User: The target is a universal stress protein from unclassified Haladaptatus: MRILVAIDSSECSFTALSYALDLYEMGGVELDVVHVTDFKTDATEALVAKAREMLADAGIDTEPEVVTNLGLDTPKASVRVGQRIVELATERGADQIVVGRHGETGMLEKIILGSTSETVVKGAEIPVTVIPA

The starting nanobody, numbered sequentially along its chain: QVQLVESGGGLVQPGRSLRLSCAASGYTIRGYIMAWYRQAPGKQRELVASIFSDGSTFYADSVKGRFTISRDNGKNTVYLQMNSLKPEDTAVYYCNVLLDNYWGQGTQVTVSS

Here is the predicted structure of the unmutated complex.
């Protein structure tokens, strides 16, 4: 089983990674950990470093991957990121996508489902697991 | 409605210390990865340090061993302890949620003889 985990600056995306690592430790799982963004910034390194540490603590040598999109005319970055996550899942033969419930767009008090996660759920043809905080 | 207010900056001599504070209102920082950034005159804003809710941290190479980020979720506040300050640390310092695009006024730190 191949699981694609998408992380971002939200804490719930790292809870999602922890969930996927629990599945990995049960056996028979391969993980692809990605951060999809329009542009790589210095803050991106903080996210990758945290994910790398979590993977290493689980004994996984796989490096988290930063995937950048070309600038498309889509009006909303969270939609572009969600679409790219779905495309990556297909390209890599993923059996499941794991994401956090809230993305980088969320206010704490009112978010039911972040725009990125909504886009993934609507666009994916494979199981999507949405992890709350 | 959501505000992050930086304070604690000032003029100090090289080798001295400052402690910056970032008070949040309108939301709790407890669900977010918090960060300090800085911007020197004529330069791009850069990440200085970040802190996850589990207490794990990330530091830019230029500040490792000298700066310490911390958080107090009960006070809804993030701190940056800056030791052994150098002239090249002179900048406006901002706190924010990691990768958020909204910025406050910041707090000026000037390290000069």
């Amino acid at each position: 089983m191949r699981i694609l985990v998408a992380i971002d600056s939200s804490e719930c995306s790292f809870t999602a990674l922890s969930y996927a690592l629990d599945l990995y430790e049960m056996g028979g799982v391969e993980l692809d950990v990605v951060h999809v963004t329009d542009f790589k910034t210095d803050a991106t390194e903080a996210l990758v470093a945290k994910a790398r540490e979590m993977l290493a603590d689980a004994g996984i040598d796989t490096e988290p991957e930063v995937v950048t999109n070309l600038g498309l005319d889509t009006p909303k970055a969270s939609v572009r990121v969600g679409q790219r996550i779905v495309e990556l899942a297909t390209e890599r033969g993923a059996d499941q996508i794991v994401v956090g419930r809230h993305g980088e767009t969320g206010m704490l008090e009112k978010i039911i489902l972040g725009s990125t996660s909504e886009t993934v759920v609507k666009g994916a043809e494979i199981p999507v697991t949405v992890i709350p905080a | 409605q959501v505000q992050l207010v930086e304070s604690g900056g000032g003029l100090v001599q090289p080798g001295r210390s400052l402690r910056l504070s970032c008070a949040a209102s309108g939301y709790t920082i407890r669900g977010y990865i918090m960060a300090w950034y800085r911007q020197a005159p004529g330069k791009q804003r850069e990440l200085v340090a970040s802190i996850f809710s589990d207490g794990s941290t990330f530091y830019a190479d230029s500040v490792k061993g000298r700066f310490t980020i911390s958080r107090d979720n009960g006070k809804n506040t993030v701190y940056l302890q800056m030791n052994s300050l150098k002239p090249e640390d002179t900048a406006v310092y901002y706190c924010n949620v990691l990768l958020d695009n909204y910025w406050g006024q910041g707090t000026q730190v000037t390290v000069s003889s």

Advisor: Every structure and binding effect here comes from computation, not experiment.

User: Rate the binder swaps phenylalanine 52 to tyrosine and aspartate 54 to leucine.

Advisor: Very harmful, by prediction. In CDR2, Phe52 lies against target Phe14 and Lys50, and Asp54 forms a salt bridge with that lysine. The variant has no reliable pose. Leucine cannot pair charges and tyrosine adds a polar hydroxyl, so either could be responsible.

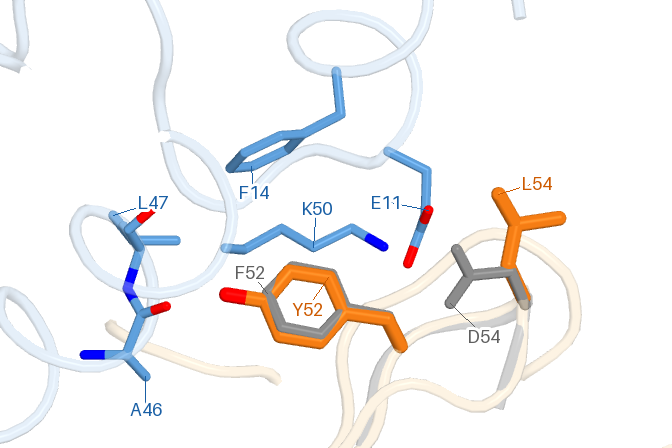
Phenylalanine 52 to tyrosine and aspartate 54 to leucine, overlaid on the parent's pose near target Phe14 and Lys50, with old side chains gray, new ones orange and target residues blue. These views use one predicted model apiece and draw its polar contacts as dashes; some don't hold up in repeat predictions, and the text doesn't count them.

User: With serine 56 to lysine and leucine 98 to tryptophan, does the binder hold on differently?

Advisor: Yes, its predicted hold is far weaker. Ser56 hydrogen-bonds to target Lys50, while Leu98 in CDR3 touches target Ala43 and Leu47 and bonds to Ser9 through its backbone. Charge repulsion at 56 or crowding at 98 may explain why no convincing pose remains.

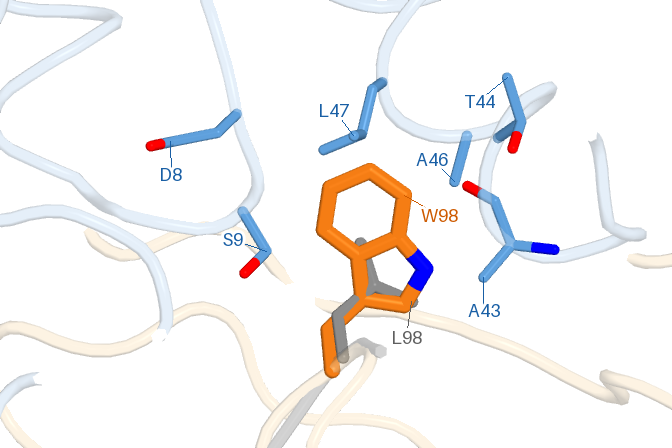
Leucine 98 to tryptophan, overlaid on the parent's pose near target Ser9, Ala43 and Leu47.

User: True or false: isoleucine 33 to arginine changes binding very little.

Advisor: False; modelled binding deteriorates sharply, leaving the placement uncertain. Ile33 in CDR1 nestles against target Ser9, Glu11 and Phe14. Despite the nearby glutamate, the spot seems to suit a compact, nonpolar side chain.

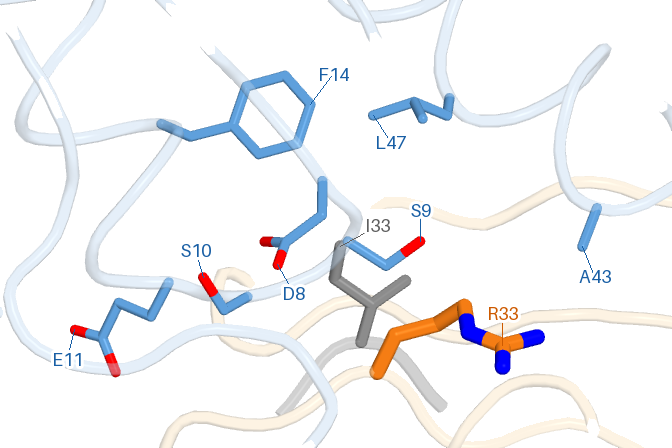
Isoleucine 33 to arginine, near target Ser9, Glu11 and Phe14.

User: Do tyrosine 27 to leucine and glycine 31 to aspartate reduce affinity?

Advisor: No, predicted affinity increases, and this variant becomes the parent, the base for further swaps. Tyr27 grazes target Leu108, whereas Leu27 has no lasting contact. Position 31 only brushes target Glu11 either way. These CDR1 contacts don't explain the gain.

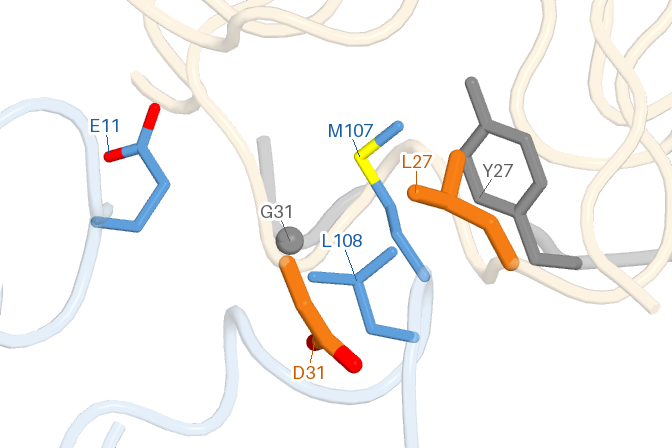
Tyrosine 27 to leucine and glycine 31 to aspartate, near target Glu11, Met107 and Leu108.

User: Rate serine 53 to aspartate with leucine 98 to glutamate.

Advisor: Strongly harmful, the prediction says, with no dependable pose. Ser53 hydrogen-bonds to target Glu11, which would probably repel aspartate. Glu98 would also bring charge to the target's nonpolar Ala43 and Leu47.

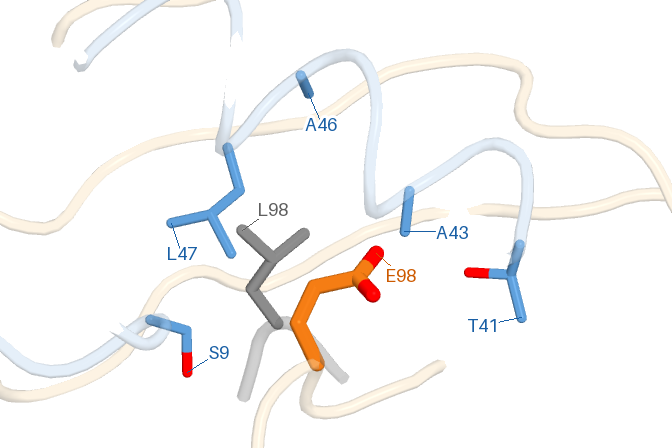
Leucine 98 to glutamate, near target Ser9, Ala43 and Leu47.

User: Do leucine 27 to alanine and aspartate 54 to serine alter the binder's hold?

Advisor: Yes, it is predicted to lose much of its grip and any settled pose. Leu27 has no regular partner, so the likelier cause is removing Asp54's salt bridge to target Lys50, though neither swap is tested alone.

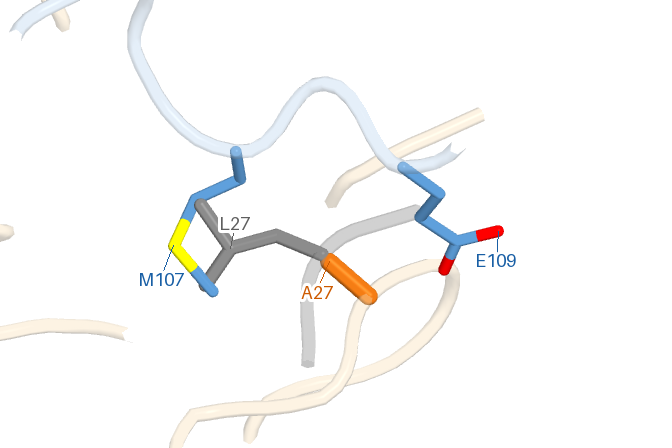
Leucine 27 to alanine, near target Met107 and Glu109.

User: True or false: glycine 26 to glutamate with leucine 98 to valine makes little difference.

Advisor: False; computed binding falls steeply, and the pose becomes unreliable. Valine may be too short to reach target Ala43 and Leu47 as Leu98 does. Gly26 makes no consistent contact, but replacing it could reshape CDR1.

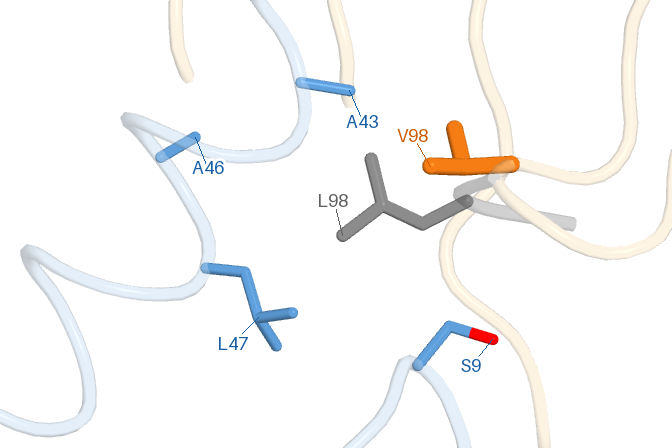
Leucine 98 to valine, near target Ala43, Ala46 and Leu47.

User: Does phenylalanine 58 to isoleucine reduce affinity?

Advisor: Yes, predicted affinity drops greatly, with no trustworthy pose. Phe58 in CDR2 covers Glu45, Ala46 and Ala49 on a target helix. A flat ring presumably fits over those small alanines better than a branched chain.

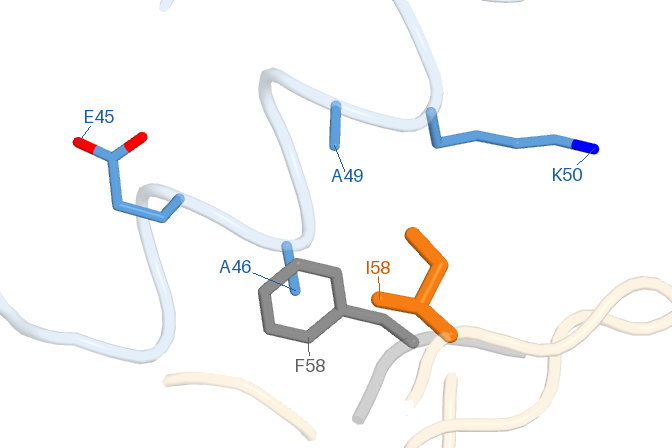
Phenylalanine 58 to isoleucine, near target Glu45, Ala46 and Ala49.

User: Rate tyrosine 32 to tryptophan.

Advisor: Beneficial, by prediction, and it becomes the parent. Tyr32 in CDR1 only skims target Glu11 and loop residues 104 to 106. Trp32 presses against target Ser9, Ser10, His102, Gly103, Gly106 and Met107, so its larger ring probably fills the space better. Binder Asp31 also gains a backbone hydrogen bond with target Glu11.

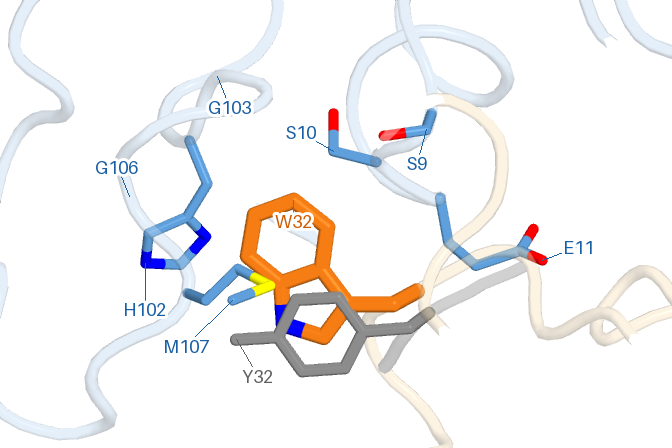
Tyrosine 32 to tryptophan, near target Ser9, Ser10, His102 and Met107.

User: With tryptophan 32 to tyrosine and leucine 99 to valine, does the hold change?

Advisor: Not really; it is predicted to be about the same, so the parent stays. Tyr32 trades broad packing for contact with target Gly106, including a hydrogen bond to its backbone. In CDR3, Val99 touches target Ser9 instead of Leu99's partners, Ala43 and Thr44. The new contacts may offset the losses.

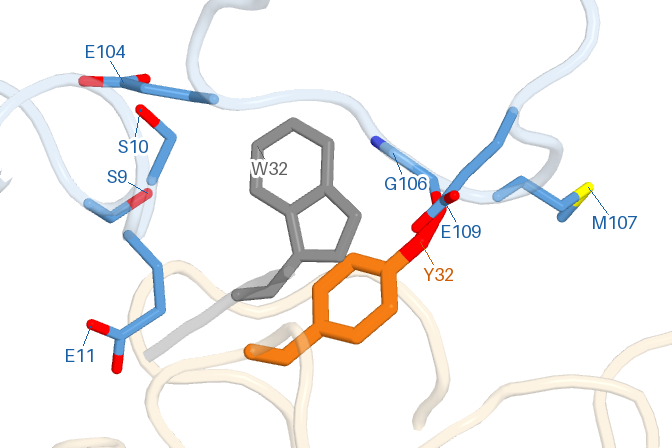
Tryptophan 32 to tyrosine, near target Ser9, Ser10 and Gly106.

User: True or false: tryptophan 32 to tyrosine with aspartate 100 to serine barely matters.

Advisor: False; modelled binding is far worse. Here Tyr32 only grazes the target. Asp100 rests on target Met107, whereas Ser100 just brushes Thr105. Binder Asp31 and Ile33 also lose backbone bonds, but that happens in the previous variant too, so weaker contact with the target loop may be the difference.

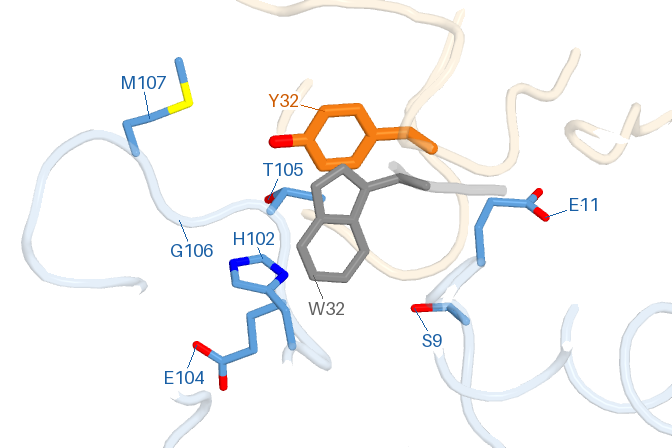
Tryptophan 32 to tyrosine, near target Glu11, Glu104 and Met107.

User: Do leucine 27 to tryptophan and aspartate 31 to leucine reduce affinity?

Advisor: Yes, computed affinity plunges, and no clear pose emerges. In this parent, Leu27 touches target Met107 and Asp31 bonds backbone to backbone with target Glu11. Leucine could make that bond too, so the contacts leave the cause unclear.

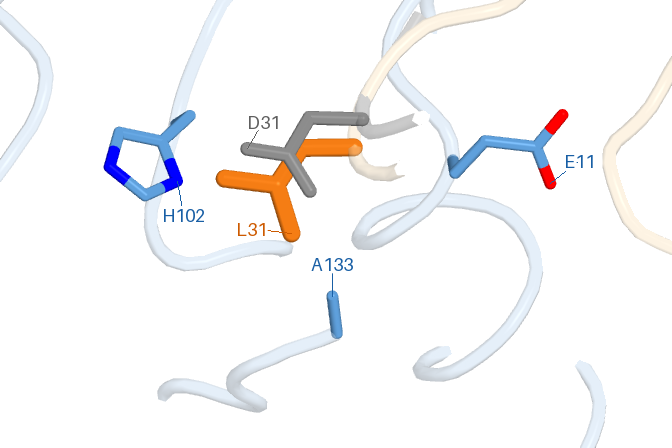
Aspartate 31 to leucine, near target Glu11 and His102.

User: Rate arginine 30 to tyrosine with leucine 98 to tyrosine.

Advisor: Very harmful, as modelled, without a credible pose. Arg30 hardly reaches target Glu11, while Leu98 fits against target Ala43, Ala46 and Leu47. Larger, smaller and charged replacements at 98 all fare badly, suggesting a close fit for leucine, though each accompanies another swap.

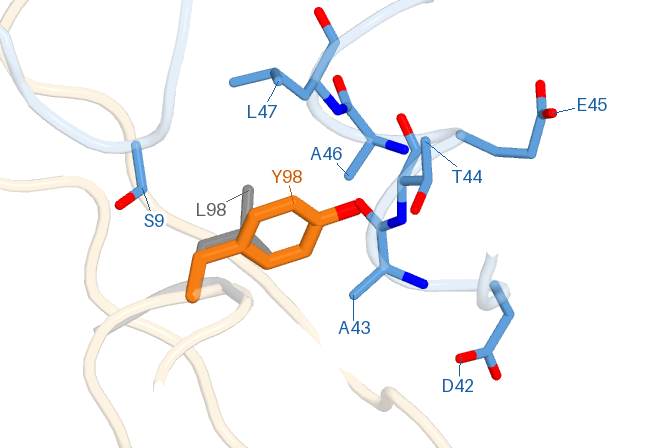
Leucine 98 to tyrosine, overlaid on the parent's pose near target Ala43, Ala46 and Leu47.

User: With serine 53 to glycine and leucine 99 to lysine, does the binder hold on differently?

Advisor: Yes, it is predicted to hold better, making this the parent. Gly53 gives up serine's side-chain contacts with target Glu11 but keeps the backbone bond. Lys99 retains leucine's contact with target Ala43, touches Ser9 and hydrogen-bonds to Thr37. Its long chain and polar tip may suit this mixed surface, although either swap could supply the gain.

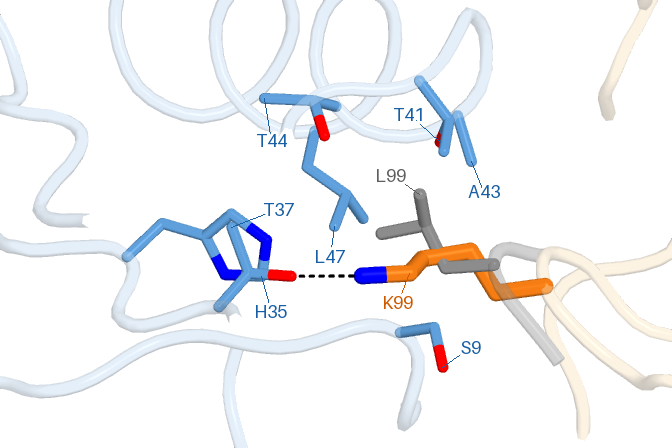
Leucine 99 to lysine, near target Ser9, Thr37 and Ala43.

User: True or false: phenylalanine 52 to lysine changes binding very little.

Advisor: False; predicted binding suffers badly, and the pose is uncertain. The swap removes a ring lying against target Phe14 and Lys50, and probably sets one positive charge beside another.

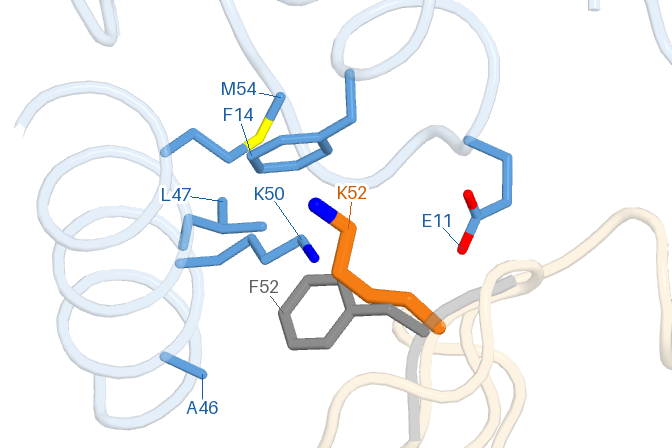
Phenylalanine 52 to lysine, overlaid on the parent's pose near target Phe14 and Lys50.

User: Do isoleucine 33 to valine and aspartate 100 to glycine reduce affinity?

Advisor: No, computed affinity rises, and this becomes the parent. Val33 sheds isoleucine's contacts with target Ser10 and Glu11, keeps Ser9 and Phe14, and gains a backbone bond with Ser9. Binder Asp31 regains its backbone bond to Glu11, and Trp32 settles against both target serines. Valine may let CDR1 sit closer. Position 100 has no stable contact before or after, but glycine could still contribute.

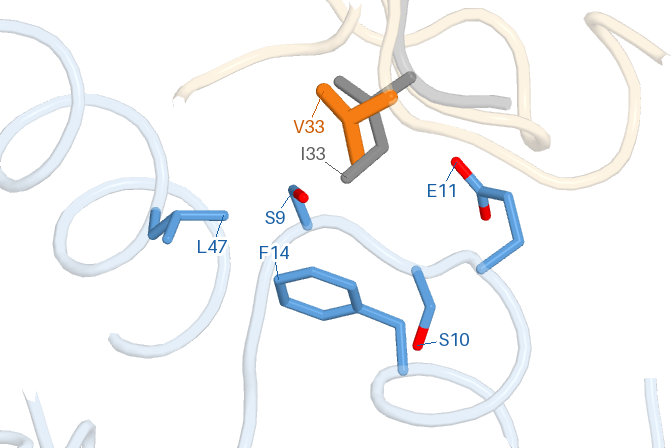
Isoleucine 33 to valine, near target Ser9, Glu11 and Phe14.

User: Rate phenylalanine 52 to arginine with lysine 99 to threonine.

Advisor: Severely harmful, by prediction, with no well-defined pose. Arginine again replaces the ring with positive charge near target Lys50. Threonine may also be too short to match Lys99, which now touches target His35 and Ala43 and hydrogen-bonds to Thr44.

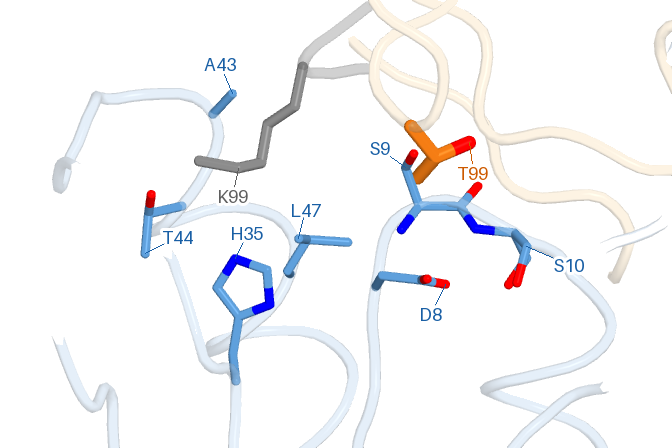
Lysine 99 to threonine, overlaid on the parent's pose near target His35, Ala43 and Thr44.

User: Which design comes out best, and what does this target want?

Advisor: The parent carrying Leu27, Asp31, Trp32, Val33, Gly53, Lys99 and Gly100 has a confidently modelled interface and is predicted to bind far better than the start: QVQLVESGGGLVQPGRSLRLSCAASGLTIRDWVMAWYRQAPGKQRELVASIFGDGSTFYADSVKGRFTISRDNGKNTVYLQMNSLKPEDTAVYYCNVLKGNYWGQGTQVTVSS

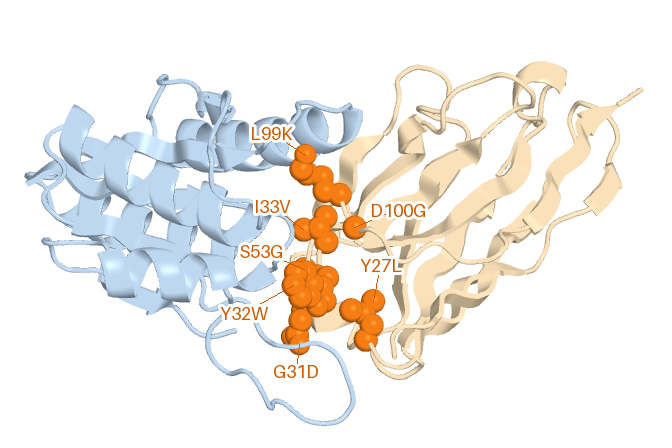
The final complex, with the target pale blue, the binder pale orange and side chains that differ from the start as orange spheres.

The predictions favor a CDR1 that lies close to target residues 9 to 11, with backbone bonds from binder positions 31 and 33, a broad tryptophan at 32 and a compact nonpolar residue at 33. In CDR2, they favor phenylalanine at 52 against target Phe14 and at 58 over the helix alanines, with Asp54 and Ser56 engaging target Lys50. Glycine suffices at 53 for the backbone bond to target Glu11. In CDR3, they favor leucine at 98 against target Ala43, Ala46 and Leu47, and a long, polar-tipped lysine at 99.

They argue against positive charge at binder positions 33 and 52, and against trading the ring at 58 for a branched chain. Less certainly, since the evidence comes from paired swaps, they disfavor replacing Leu98, losing Asp54, or placing an acid at 53 or a lysine at 56.